Mutating a nanobody against a RelE/ParE family toxin

The target is a type II toxin-antitoxin system RelE/ParE family toxin.

Target sequence: MICLSDFMAYSLKYNEKAKQEIKKHCKKNKEMEKVIRRKLRQIIENPFYFKPLRKPMQNLRRVHILKSFVLVYSIQEKDKTVTVELFKHHDEVYKF

Starting nanobody, numbered sequentially rather than by an antibody scheme: QVQLQESGGGLVQAGGSLRLSCAASGSISSIIIMTWYRQAPGKQREWVATMFPSGSTIYASSVEGRFTLSRDNAKNTVYLQMNSLKPEDTAVYYCNLADLGGNYWGQGTQVTVSS

The predicted pose of the binder on its target:
């Protein structure tokens, strides 16, 4: 049983605000759409691959998209679900 | 910047319920994550539960099924509903709000569960 659970892909959910930001930017930039799709595939196959954020946000993980955007996601391990929580230009993420 | 007001603690008999509140004011639009911690006398502060921007939640195994997070965005308030309380839940409960630049702590609210 443990070996079978190691191969299950996670389900993917979106914070609605993050979903709209992704749609907006992908409409303008098809390369961004390709990169996001590839990164999301990597994430749902192994959501623990990318490093967690610093304490107290260690339950969030960050992935760079192209040069200037950040995708942040959370993991609900009991539900085998990854939730995309934020998608923002990195200057906006670090403003406070 | 951001000010937190915790409330709802008190004394309750085992098996009882309490609802804690964490009300935030100030410049809260950048807040990404809300987390409850607790600290019992003589013990290290321990993580209890987290609410993510999406509203998704995760819980420590010791409280899962008994505690429930919720929020009221109009009041900028996160609630921790604590049911089926046990003496080992006795602690000061702290609310933490964080963004990528820093984090904010409340002063804590005492929860005491008698047998």
């Amino acid at each position: 049983m443990i070996c079978l659970s190691d191969f299950m892909a996670y389900s993917l959910k979106y914070n609605e605000k993050a979903k709209q930001e992704i749609k907006k930017h992908c409409k303008k930039n098809k390369e961004m759409e390709k990169v996001i799709r590839r990164k999301l595939r990597q994430i749902i196959e192994n959501p623990f691959y990318f490093k967690p954020l610093r304490k107290p946000m260690q339950n969030l993980r960050r992935v760079h998209i192209l040069k200037s955007f950040v995708l942040v996601y959370s993991i609900q391990e009991k539900d085998k679900t990854v939730t995309v929580e934020l998608f923002k230009h990195h200057d906006e993420v670090y403003k406070f | 910047q951001v000010q937190l007001q915790e409330s709802g603690g008190g004394l309750v008999q085992a098996g009882g319920s309490l609802r804690l509140s964490c009300a935030a004011s100030g410049s809260i639009s950048s807040i990404i994550i809300m987390t409850w911690y607790r600290q019992a006398p003589g013990k290290q502060r321990e993580w209890v539960a987290t609410m993510f921007p999406s509203g998704s939640t995760i819980y420590a195994s010791s409280v899962e099924g008994r505690f429930t997070l919720s929020r009221d965005n109009a009041k900028n308030t996160v609630y921790l509903q604590m049911n089926s309380l046990k003496p080992e839940d006795t602690a000061v409960y702290y609310c933490n709000l964080a963004d990528l630049g820093g984090n904010y702590w409340g002063q804590g609210t005492q929860v005491t569960v008698s047998s």

Every structure and outcome here is a computer prediction, not a laboratory measurement.

What does D99T do to the starting nanobody, where D99 in CDR3 rests against target F96?

Prediction: The variant scores above the start and becomes the running best. T99 makes no lasting contact with the target, so the benefit may come from removing a charge beside a hydrophobic ring.

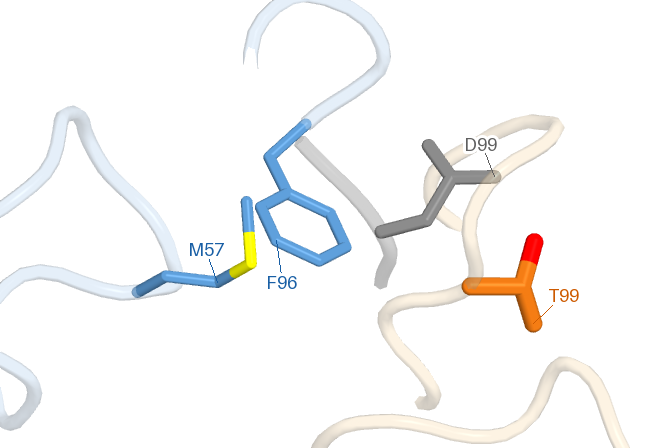
D99T near target M57 and F96, with the old side chain gray, the new one orange and target residues blue. In every panel, a dashed line is a polar contact in that particular model; the text goes by what most predictions agree on, which may be fewer bonds.

Binder T57 in CDR2 grazes target Q76, and L100 in CDR3 lies against target F96. How does T57K+L100R fare?

Prediction: It ranks far worse than the running best, and the nanobody has no reliable pose. Arginine may be a poor partner for the aromatic ring, but the two mutations cannot be separated here.

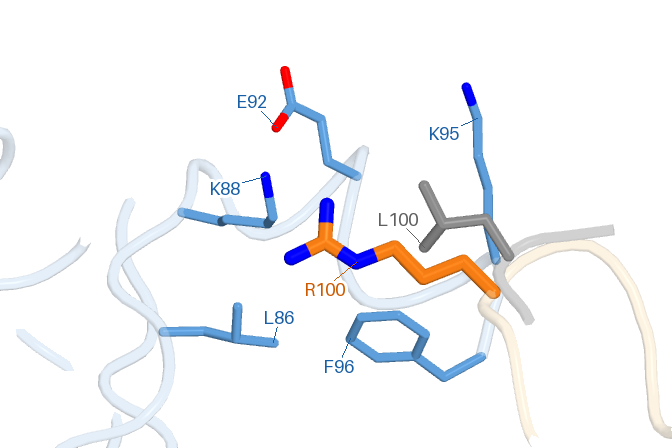
L100R overlaid on the earlier pose, near target L86, E92 and F96.

What about S56P+N103T, given that S56 in CDR2 meets target Q76 and N103 in CDR3 meets target P56?

Prediction: The pair is expected to reduce affinity sharply and is dropped. The model cannot place the nanobody with confidence, and either mutation could be responsible.

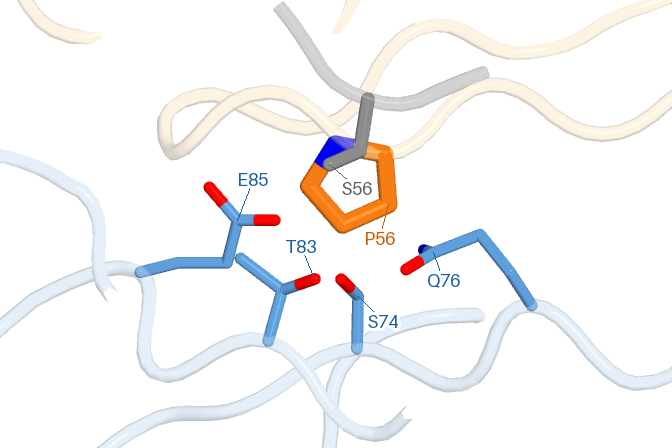
S56P overlaid on the earlier pose, near target Q76, T83 and E85.

What happens with S56P alone, changing only the serine beside target Q76?

Prediction: This also scores far below the running best, with no dependable pose, so proline is enough to cause such a loss. It removes the hydroxyl and backbone NH and restricts the backbone, any of which could disturb CDR2.

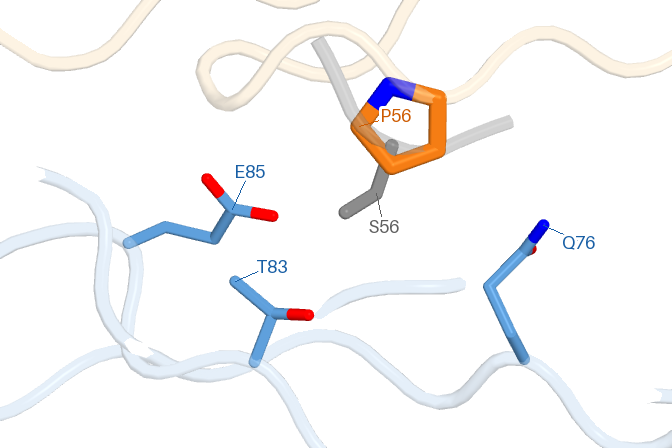
S56P beside target Q76, T83 and E85.

In CDR1, I33 sits against target M57 and L60. What is the effect of I33V?

Prediction: The predicted effect is positive, and I33V joins the running best. Valine keeps the branched hydrophobic shape with one carbon fewer and only brushes target M57. The contacts do not explain the gain.

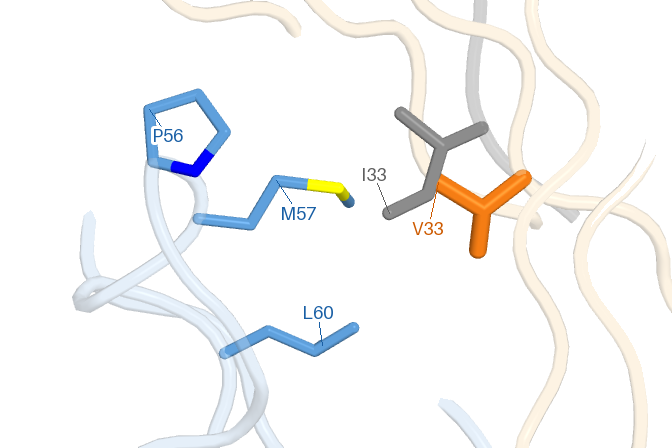
I33V beside target P56, M57 and L60.

The ring of F52 in CDR2 lies against target L60, S74 and E85. Does F52Y change the ranking?

Prediction: The variant ranks about level with the running best, so F52 stays. Tyrosine keeps those contacts and hydrogen bonds to target N59, while binder L100 gains target M57 and Y94. However, binder I58 loses its packing against target N59, as does framework E64 against target K78, so gains and losses may cancel.

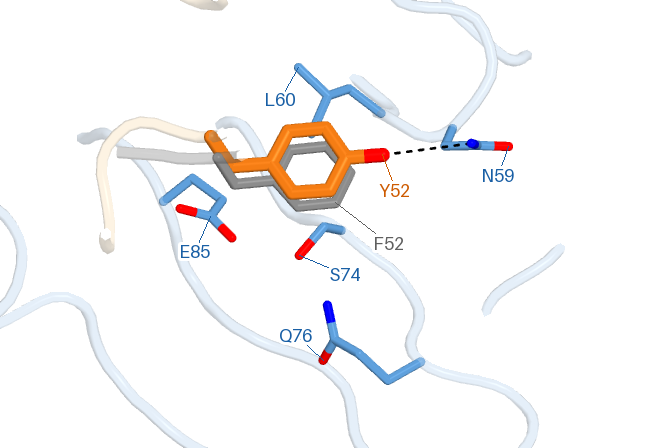
F52Y among target N59, L60, S74 and E85.

S54 in CDR2 touches target N15 and hydrogen bonds to target E85 through backbone and side chain. Binder L100 now nestles against target L53, L86 and V93. How does S54R+L100F compare?

Prediction: It is predicted to bind far worse, and no clear pose emerges. Both new side chains are bulkier, so crowding at either site is plausible.

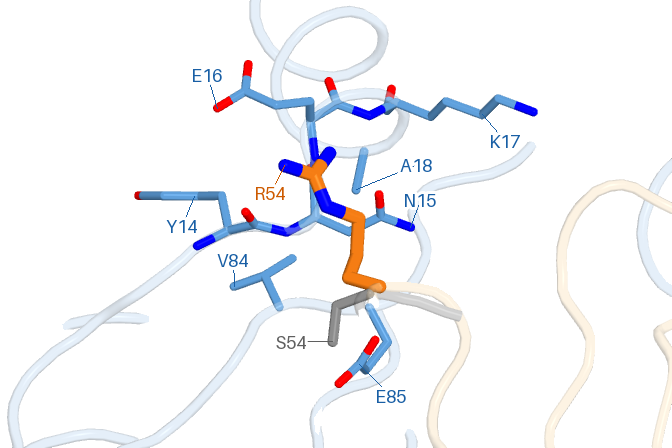
S54R overlaid on the earlier pose, near target N15, K17 and E85.

What follows from S56R, which puts a long, positive side chain where serine contacts target Q76?

Prediction: The score falls far below the running best, and the placement is uncertain. Together with S56P, this suggests a site that needs a small residue with an ordinary backbone.

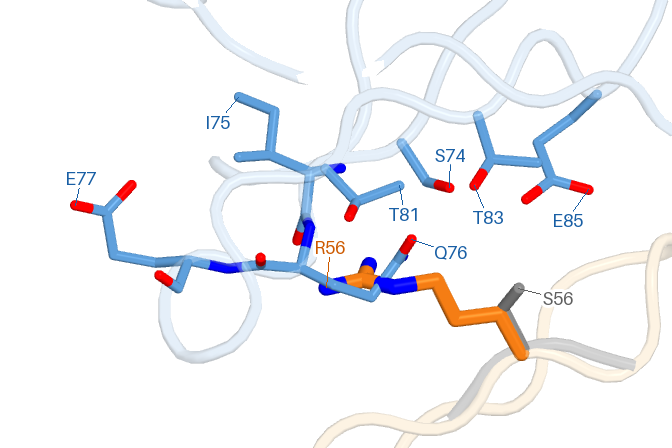
S56R overlaid on the earlier pose, near target Q76, E77 and T83.

How does S54Y fare, replacing the serine that touches target N15 and hydrogen bonds to target E85?

Prediction: The predicted effect is strongly negative, with no trustworthy pose. Tyrosine also has a hydroxyl, but carries it beyond a large ring, probably too far out to reproduce serine's bonding.

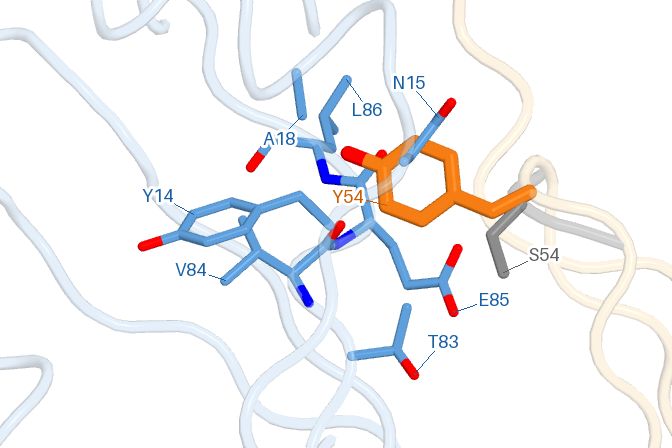
S54Y overlaid on the earlier pose, near target N15, A18 and E85.

Binder L100 contacts target L53, L86 and V93, and its CDR3 neighbor G101 just reaches target V93. What does L100R+G101N do?

Prediction: The variant ranks far worse and has no settled pose. Both variants containing L100R fare badly, consistent with a charge being unwelcome on this hydrophobic patch, though neither isolates it.

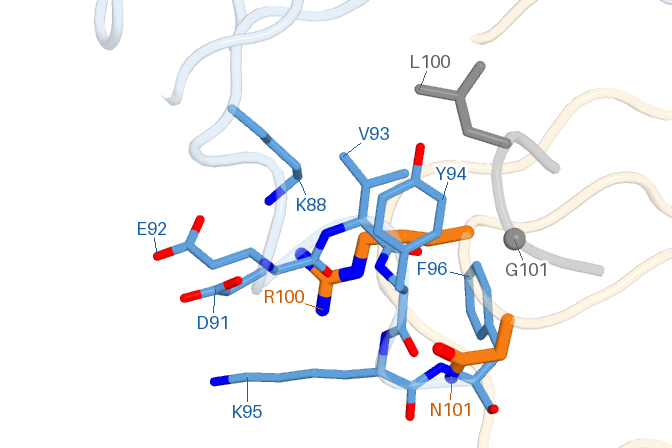
L100R+G101N overlaid on the earlier pose, near target E92, V93 and F96.

And L100G, which removes the side chain lying against target L53, L86 and V93?

Prediction: A large reduction in affinity is expected, and the model finds no convincing pose. The leucine's hydrophobic packing probably helps anchor CDR3, and glycine may also loosen the loop.

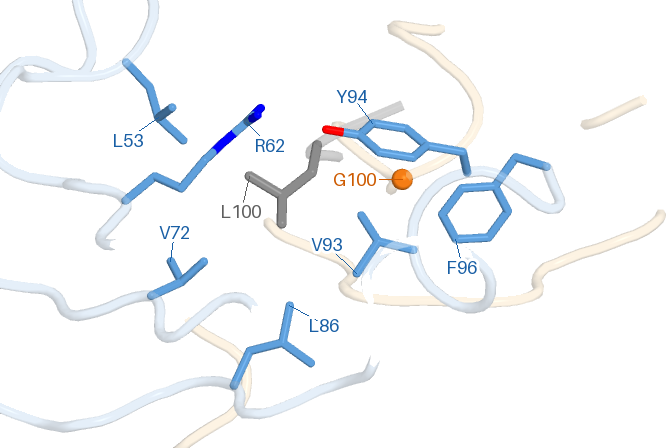
L100G overlaid on the earlier pose, near target L53, L86 and V93.

In CDR2, F52 covers target L60, S74 and E85, and P53 also leans on target E85. What comes of F52L+P53N?

Prediction: It scores far below the running best, leaving no reliable contacts to inspect. The cause could be losing the flat ring, losing proline's rigidity, or both.

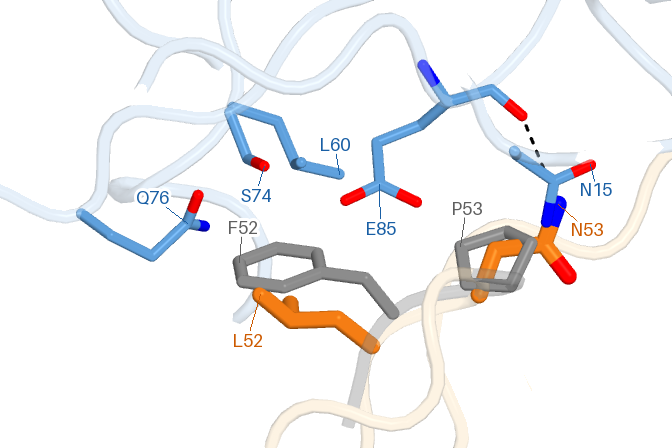
F52L+P53N beside target L60, S74 and E85.

S30 in CDR1 skims target K88, while binder S54 engages target N15 and E85. How does S30Q+S54K rank?

Prediction: It ranks far worse, without a credible pose, and the running best still carries only I33V+D99T. S54K is the likelier cause, since every variant that enlarges this serine does badly, even with a charge opposite to that of target E85.

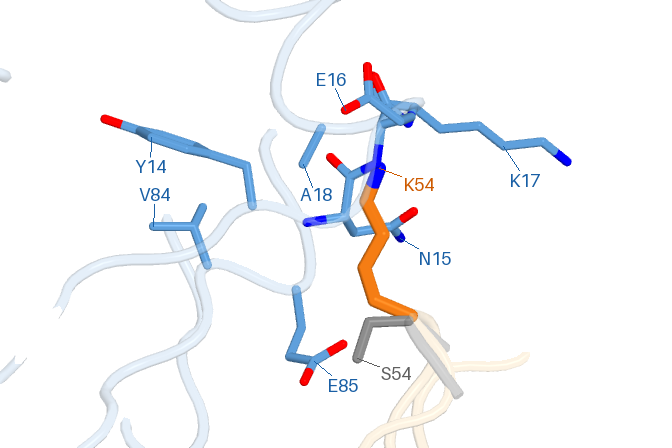
S54K overlaid on the earlier pose, near target N15, E16 and E85.

What does S30T+I31F do in CDR1, where S30 lightly touches target K88 and I31 rests on target L86?

Prediction: The pair is expected to enhance affinity greatly and enters the running best. F31 spreads over target E85, L86 and F96, binder A98 also reaches target F96, and T30 only grazes target K17. Broader packing by the aromatic ring is a plausible reason, although neither mutation is tested alone.

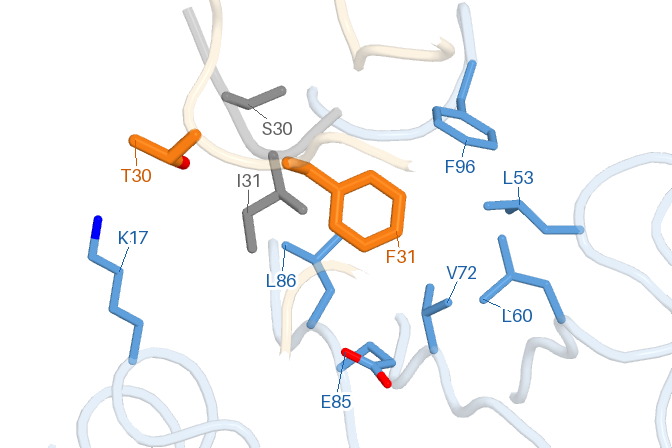
S30T+I31F near target K17, E85, L86 and F96.

Binder S56 now hydrogen bonds to target T83 as well as lying against target Q76. What is the effect of S56G?

Prediction: The variant is predicted to bind worse, so serine stays. Glycine loses the bond to target T83 and scarcely meets Q76. The pose shifts: binder T57 gains a backbone hydrogen bond to target Q76 and binder A98 gains target M57, but binder F31 and A98 both leave target F96. Small size is apparently not enough, and the hydroxyl probably matters.

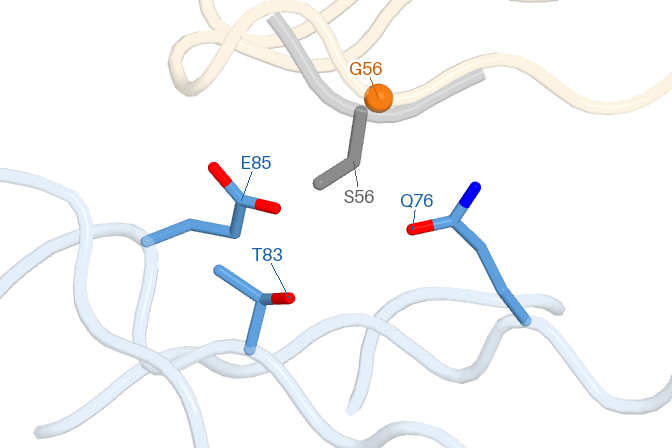
S56G beside target Q76, T83 and E85.

I32 in CDR1 now has no persistent target contact, and N103 in CDR3 only brushes target R54. How does I32Y+N103E compare?

Prediction: It ranks better and becomes the running best. Y32 has no stable contact either, while E103 settles against target P56. In a shifted pose, binder F31, V33 and A98 gain target M57, L60 and P56, respectively, while binder F31, F52 and I58 lose target F96, E85 and N59. The gain may reflect a better fit along target P56 to L60, and cannot be assigned to one mutation.

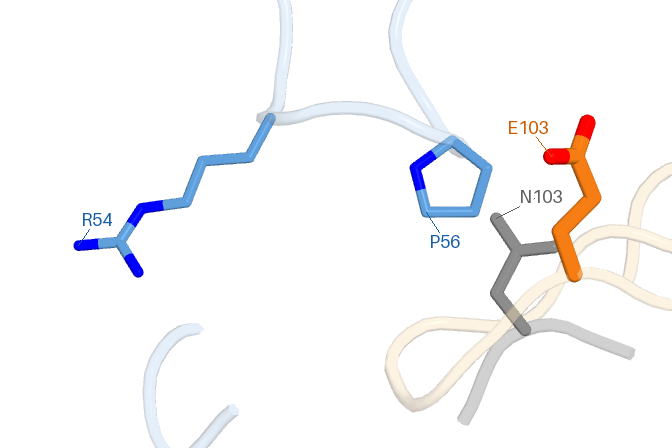
N103E beside target R54 and P56.

Both A98 and E103 in CDR3 lie against target P56. What happens with A98M+E103I?

Prediction: The predicted effect is negative, and neither mutation is kept. Both new side chains contact target R54 instead. Binder T30 and I58 gain target K17 and N59, respectively, but binder F31 loses target M57 and L60, and binder V33 loses target L60. Giving up that hydrophobic packing may outweigh the new contacts.

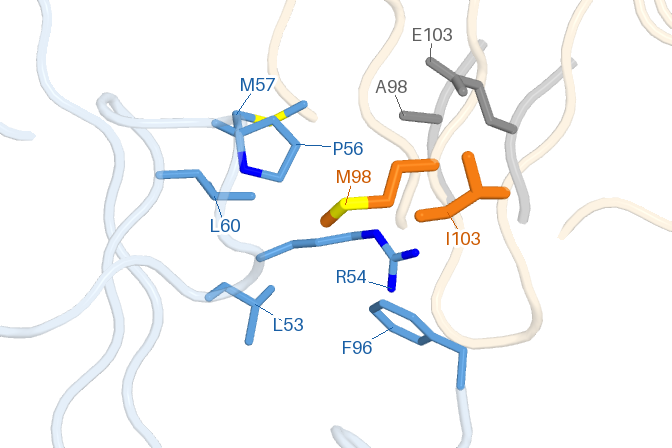
A98M+E103I near target R54, P56, M57 and L60.

The overall best design carries S30T+I31F+I32Y+I33V+D99T+N103E. It is predicted to bind far better than the start, and its interface is modelled with confidence.

Final sequence: QVQLQESGGGLVQAGGSLRLSCAASGSISTFYVMTWYRQAPGKQREWVATMFPSGSTIYASSVEGRFTLSRDNAKNTVYLQMNSLKPEDTAVYYCNLATLGGEYWGQGTQVTVSS

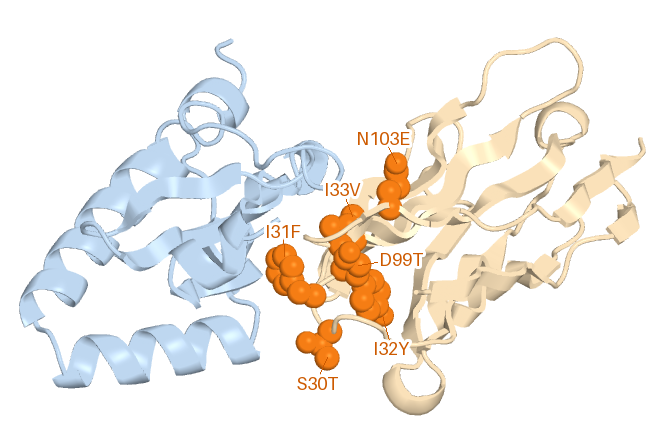
The final complex, with the target pale blue, the binder pale orange and side chains that differ from the start as orange spheres.

The predictions favor a binder that covers this target's hydrophobic surface: aromatic F31 against target M57, L60 and L86, compact V33 against target M57 and L60, and L100 against target M57 and F96. At binder position 52, phenylalanine and tyrosine serve about equally beside target N59, L60 and S74. CDR2 also needs small hydrogen-bonding side chains, with S54 bonded to target E85 and S56 to target T83.

Around this core, the favored design keeps binder P53 on target E85, binder I58 on target Q76, binder A98 and E103 on target P56, and a salt bridge from framework E64 to target K78. Threonine is preferred to aspartate at binder position 99. The predictions argue against large residues at binder position 54, against proline, arginine or glycine at 56, and against glycine at 100. Arginine or phenylalanine at 100, F52L+P53N and A98M+E103I are also disfavored, though only on the evidence of paired mutations.